# Minibinder swaps against a Rhodobacterales polyketide cyclase / dehydrase and lipid transport protein

Target sequence: MKFSTREDIAAPVAEVFAAVSDFESFERAALRRGAEVSRTDRLGAPGPGMAWDCAFTFRGKGRRLSAELQQYDAPESMIVLWSSSGLVGTLALDLVQLSPRQTRMMLQLELKPRTIPARLFVQSLRLAKASLTKRFKRGVRRFARDLDGRLSDARHRV

Starting binder: SKKEKLKEIRELAKEAKKLLIDAIKNKEIEFEELENIYEEIMIILDEALKKVENLEVDEELEEEKEELKEEIKKIRKELKKKFKKRKREHENQ

Predicted structure:
Amino acid sequence: MKFSTREDIAAPVAEVFAAVSDFESFERAALRRGAEVSRTDRLGAPGPGMAWDCAFTFRGKGRRLSAELQQYDAPESMIVLWSSSGLVGTLALDLVQLSPRQTRMMLQLELKPRTIPARLFVQSLRLAKASLTKRFKRGVRRFARDLDGRLSDARHRV
Amino acid sequence: SKKEKLKEIRELAKEAKKLLIDAIKNKEIEFEELENIYEEIMIILDEALKKVENLEVDEELEEEKEELKEEIKKIRKELKKKFKKRKREHENQ
Repeated sequence: MKFSTREDIAAPVAEVFAAVSDFESFERAALRRGAEVSRTDRLGAPGPGMAWDCAFTFRGKGRRLSAELQQYDAPESMIVLWSSSGLVGTLALDLVQLSPRQTRMMLQLELKPRTIPARLFVQSLRLAKASLTKRFKRGVRRFARDLDGRLSDARHRV
Repeated sequence: SKKEKLKEIRELAKEAKKLLIDAIKNKEIEFEELENIYEEIMIILDEALKKVENLEVDEELEEEKEELKEEIKKIRKELKKKFKKRKREHENQ
């Protein structure tokens, strides 16, 4: 089961990649939404092997998720592997510079069931795929708009 | 179509019932794993019921929609009873 979206950001690819690599900012955002997030690696800089444990609520049930940065190819791409109970998946980010001041950000979220109960869980998500897709796209669009504002403001202060 | 969506929801509910009944009967499953399966199955049935309740259908499908709602409620009630019995048996070991 896959979700994908794209957003265009009025900034050079390196600036967009630096912003999406600000994992501490994402950790703080998750905490504000009531999730628990902790690092499980000891790396001093972003790169493969960077890892997290997350606890959150979905459909009224407490869930746990482990994530690991598998691929970190600045300034164009990264891949996060994640697992939760009988589900595994990926979050893939790809950046394409469209012009010196414009970058296309592409995101793909994939869920793969590994157990029979997890297959039923994914089937139940397919029944709500339209609403889940809208939530995914809306969240990414909000992030892209906020990033546009921040990067534009930073350039104007110079 | 709306009729195909009702069919898909019915099959999901039947598969969920079968999976939990089979898990309850499996003597090699640890109770903690059985409990996790039960919780997911109950959530799946609740989401399926919400989907049926919110599905707008023509008059020709209204009876089928109401029958499916009652079927899911019946399955949920039956599975809850079966799990509670299995849980009491575990607690008495």

All structures and binding effects described here are computed predictions, not measurements.

## E15I

E15I is probably a worse binder than the starting design, which remains the best design so far. Position 15, on the binder's first helix, rests against target L120 with either side chain. The extra hydrophobicity buys no new partner, and the contacts do not explain the loss.

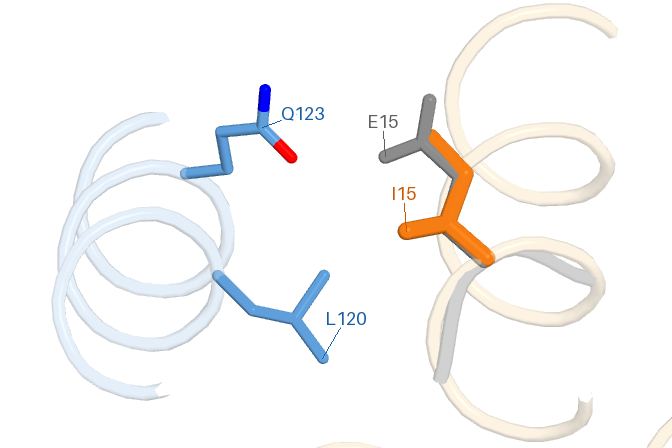
E15I near target L120 and Q123, with the old side chain gray, the new one orange and target residues blue. Throughout, dashed lines are the polar contacts of just the one model drawn; the text follows the consensus of the predictions, so the two can differ.

## N36Y+E39H

Consider N36Y+E39H: predicted affinity falls far below that of the best design so far. On the binder's second helix, N36 grazes target K61 and E39 forms a salt bridge with it. The mutant has no reliable placement on the target. Losing the charge pair or adding a bulky ring could be responsible, and neither swap is kept.

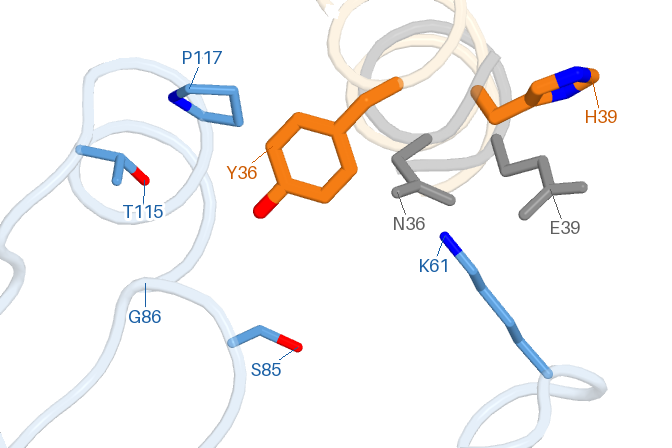
N36Y+E39H with target K61, S85, G86, T115 and P117.

## L12H

Computed against the best design so far, L12H is strongly negative for binding and is dropped. Binder L12, on the first helix, lies against target S124 and L127. With histidine, the complex cannot be modelled with confidence. A polar ring is probably a poor substitute for leucine beside the nonpolar L127.

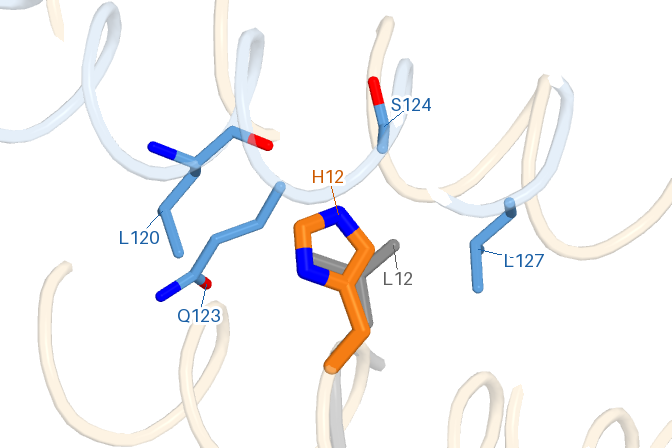
L12H with target L120, Q123, S124 and L127.

## E40D

E40D is probably a neutral change, so the best design so far stands. Binder E40, on the second helix, forms a salt bridge with target R63. The shorter aspartate keeps that bridge and also touches and pairs with target K61. Either acid seems to suit this basic patch.

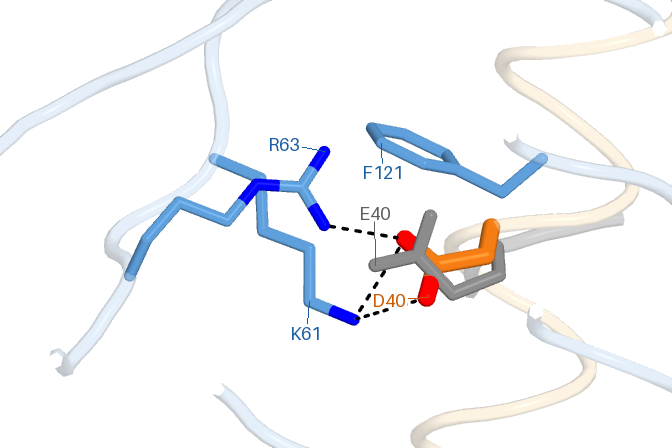
E40D with target K61, R63 and F121.

## I43D

With I43D, predicted affinity drops sharply, and the swap is discarded. Binder I43, on the second helix, nestles against target R59 and K61, while the mutant finds no dependable binding position. An acid might seem suited to these basic neighbors, but their long side chains also offer hydrocarbon surface, which isoleucine probably covers better.

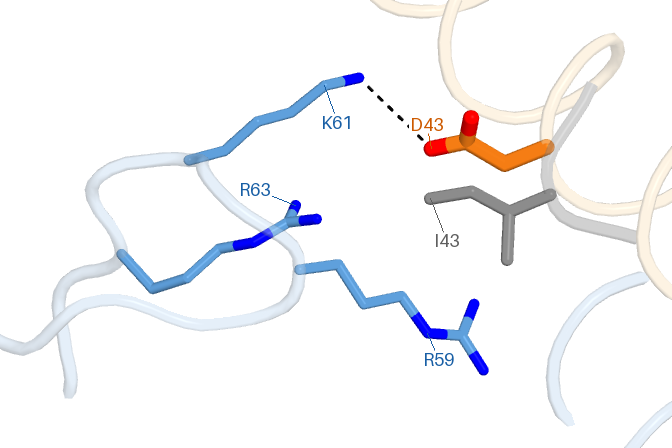
I43D with target R59, K61 and R63.

## E15Q+E39L

The computed outcome for E15Q+E39L is negative for binding, and neither swap is kept. Binder Q15 touches target L120 just as glutamate does. Binder L39 gives up the salt bridge to target K61 and finds no lasting contact. That is a plausible cause, although the pair does not isolate it.

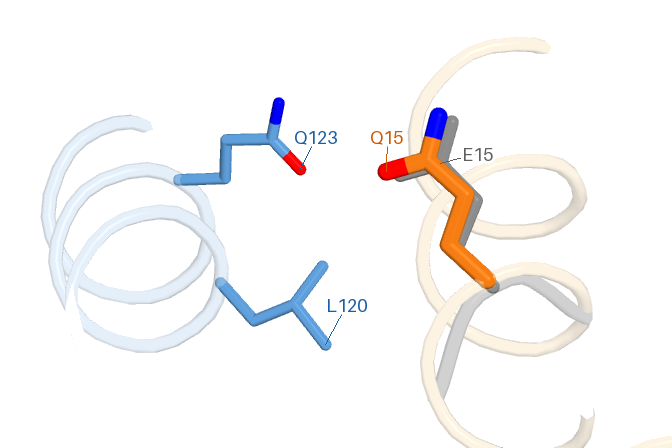
E15Q with target L120 and Q123.

## E8R+E40L

E8R+E40L is probably a much worse binder and is set aside. Binder E8, on the first helix, only brushes target L127, whereas E40 pairs with target R63. The mutant's placement is uncertain. Both swaps make the binder less negative, which may suit the basic site poorly, but their effects cannot be separated here.

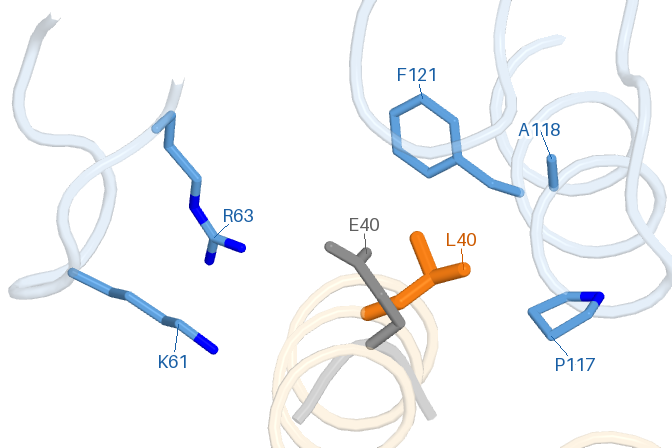
E40L with target K61, R63, P117, A118 and F121.

## I43W

For I43W, predicted affinity is far lower than for the best design so far, which stays. Isoleucine's fit against target R59 and K61 gives way to a complex with no trustworthy arrangement. Tryptophan may simply be too big. Together with I43D, this suggests that binder position 43 needs both nonpolar character and modest size.

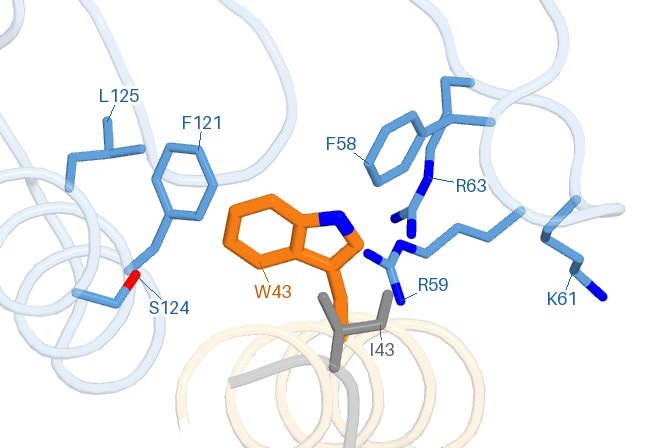
I43W among target F58, R59, K61, R63, F121, S124 and L125.

## A16L+E40L

A16L+E40L computes as strongly negative for binding and is dropped. Binder A16, on the first helix, has only a glancing contact with target L120, and the mutant cannot be placed reliably. Leucine could crowd that spot, but the acid facing target R63 is also gone, so the cause is unresolved.

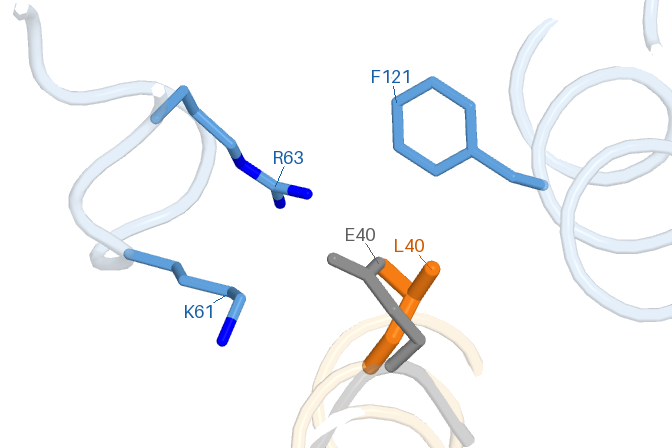
E40L with target K61, R63 and F121, with the mutant superimposed on the earlier design's pose.

## E40Q

E40Q is probably a far weaker binder and is not kept. Glutamine has nearly the shape of glutamate but cannot form the salt bridge to target R63, and no convincing complex emerges. Since aspartate is tolerated, charge appears to matter more than length at binder position 40.

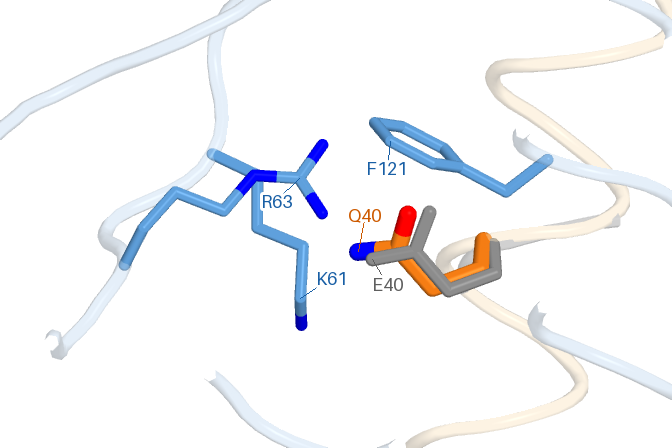
E40Q overlaid on the earlier design's pose, with target K61, R63 and F121.

## K5Y

Consider K5Y: predicted affinity rises, and this mutant becomes the best design so far. Binder K5, early in the first helix, makes no persistent target contact. Tyrosine leans on target L127 and hydrogen-bonds to its backbone, while binder K51 gains a contact with target A128. A ring with a polar tip seems well suited to a leucine with an accessible backbone.

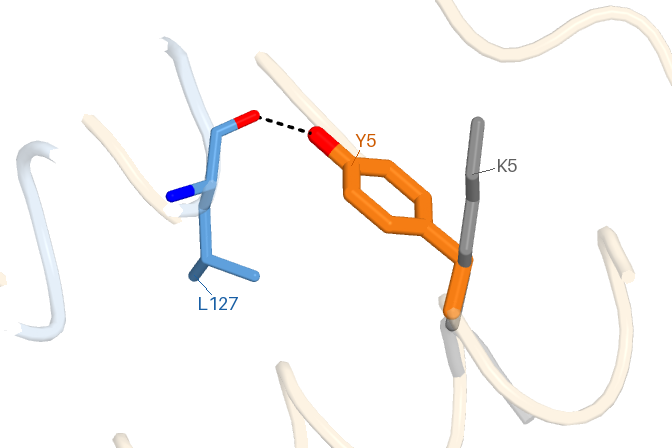
K5Y beside target L127.

## E47D

Computed against the best design so far, now carrying K5Y, E47D is negative for binding and is discarded. Binder E47, on the second helix, both lies along target R59 and forms a salt bridge with it. Aspartate keeps only the bridge, suggesting that glutamate's extra length supplies useful packing.

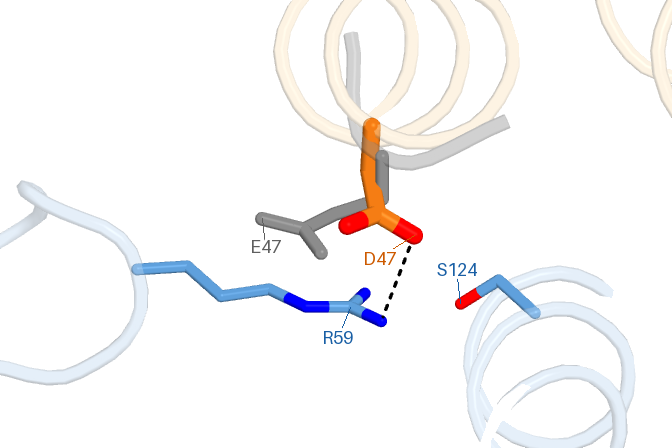
E47D with target R59 and S124.

## E15K+A23L

E15K+A23L is probably a better binder, and both swaps join K5Y in the best design so far. Binder K15 retains the contact with target L120, while position 23, also on the first helix, has no stable target contact as alanine or leucine. Target K61 gains a hydrogen bond from binder N36 and loses a salt bridge with binder E40. These shifts do not clearly explain the gain, and neither swap can be credited alone.

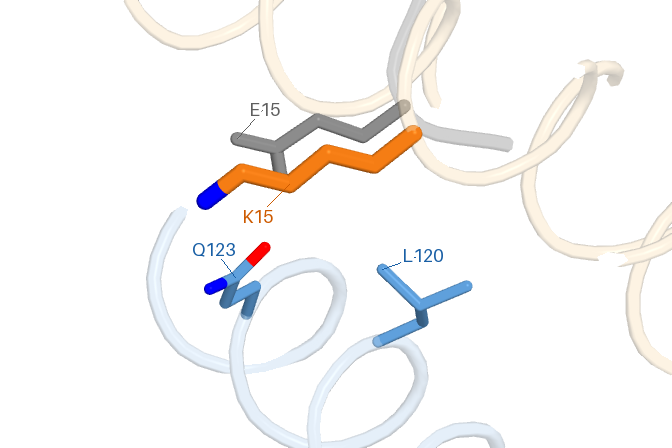
E15K with target L120 and Q123.

## I44M

I44M lowers predicted affinity relative to the best design so far and is dropped. Binder I44, on the second helix, sits against target L120 and S124. Methionine keeps both and also reaches target F121, but binder L19 loses touch with L120. The longer, more flexible side chain may unsettle the neighboring packing.

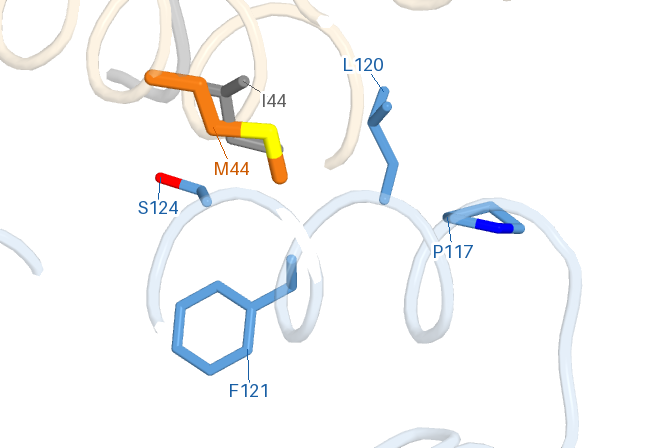
I44M with target P117, L120, F121 and S124.

## A16L+N36E

The computed effect of A16L+N36E on binding is strongly negative, so neither swap is retained. Binder A16 skims target L120 and N36 hydrogen-bonds to target K61, but the mutant has no well-defined binding position. A16L has now appeared in two much weaker pairs. Crowding at position 16 is plausible, though neither pair isolates it.

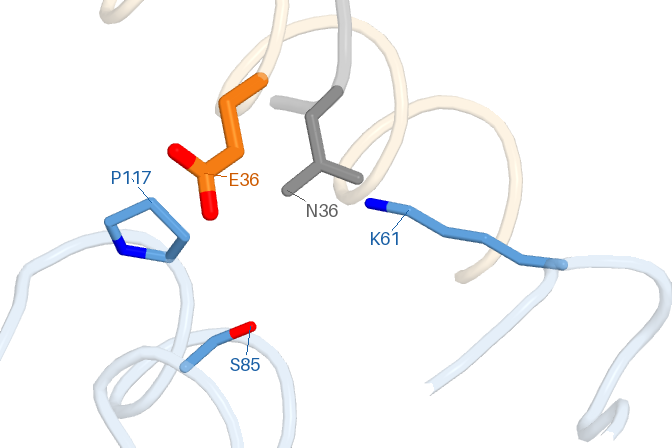
N36E with target K61, S85 and P117.

## E40L

On its own, E40L is probably a much worse binder than the best design so far, which stands. Binder E40 pairs with target R63 and touches F121. Leucine keeps F121 and adds target P117, but loses the salt bridge.

Contacts shift elsewhere too. Binder E8 replaces I9 against target L127, binder I43 trades target K61 for F58, and binder D46 pairs with target R59 as E47 stops resting on it. The new contacts apparently cannot make up for the missing charge.

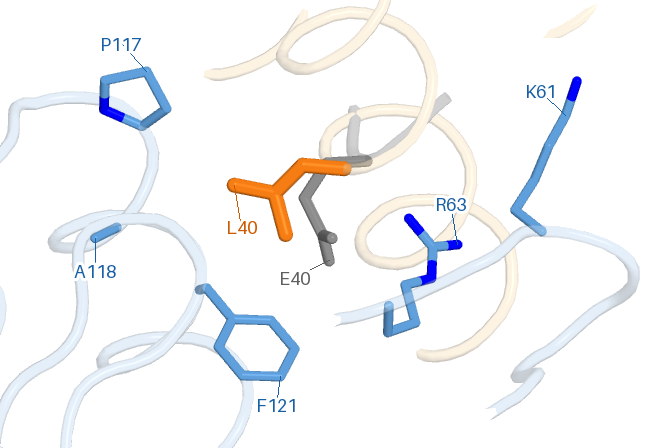
E40L with target K61, R63, P117, A118 and F121.

## K15H

K15H leaves predicted affinity about level, and lysine stays. Binder H15 exchanges the contact with target L120 for a hydrogen bond to target Q123. Binder A16 and I41 pick up L120 as L19 loses it, and binder L12 gains target L127 as K51 loses it. The gains and losses seem to cancel.

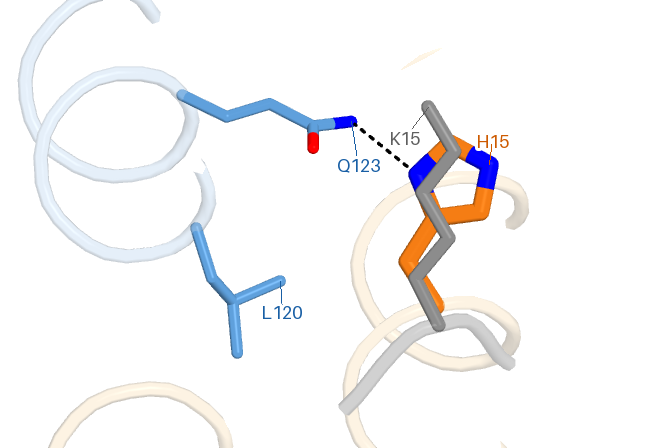
K15H with target L120 and Q123.

## E40Y

E40Y computes as strongly negative for binding and is not kept. It removes the acid that pairs with target R63, and the mutant cannot be positioned with confidence. Target F121 is close by, but an aromatic ring at binder position 40 seems no more able to replace the charge than leucine or glutamine.

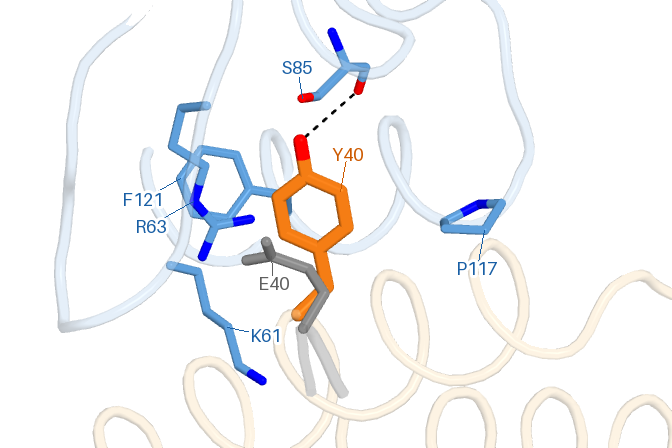
E40Y with target K61, R63, S85, P117 and F121.

## K5Y+E15K+A23L

The best design overall carries K5Y+E15K+A23L. It is predicted to bind far better than the starting design, with a confidently modelled interface.

Final binder: SKKEYLKEIRELAKKAKKLLIDLIKNKEIEFEELENIYEEIMIILDEALKKVENLEVDEELEEEKEELKEEIKKIRKELKKKFKKRKREHENQ

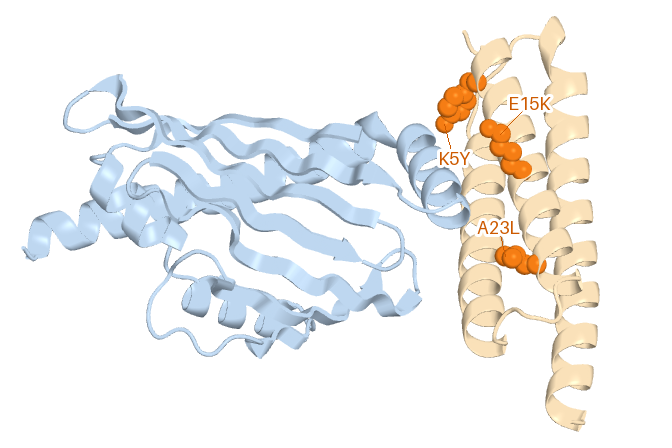
The final complex, with the target pale blue, the binder pale orange and side chains that differ from the start as orange spheres.

## What the predictions favor

Along the target's helical surface from I116 to A128, the predictions favor mostly aliphatic packing, supplied by binder I9, L12, L19, I37 and I44. At the L127 end, alongside binder K51, they favor a tyrosine at position 5 that combines packing with a backbone hydrogen bond. Binder position 15 accommodates polar side chains such as lysine or histidine.

Facing target R59, K61 and R63, they favor acids around a compact nonpolar residue. The clearest requirement is glutamate or aspartate at binder position 40. Position 47 prefers the longer glutamate, and position 43 suits isoleucine. Binder N36 and E39 give K61 polar partners, though neither is tested alone.

The predictions argue against an uncharged residue at binder position 40, aspartate or tryptophan at 43, histidine at 12, isoleucine at 15 and methionine at 44. Leucine at 16 is suspect, but only on evidence from paired swaps.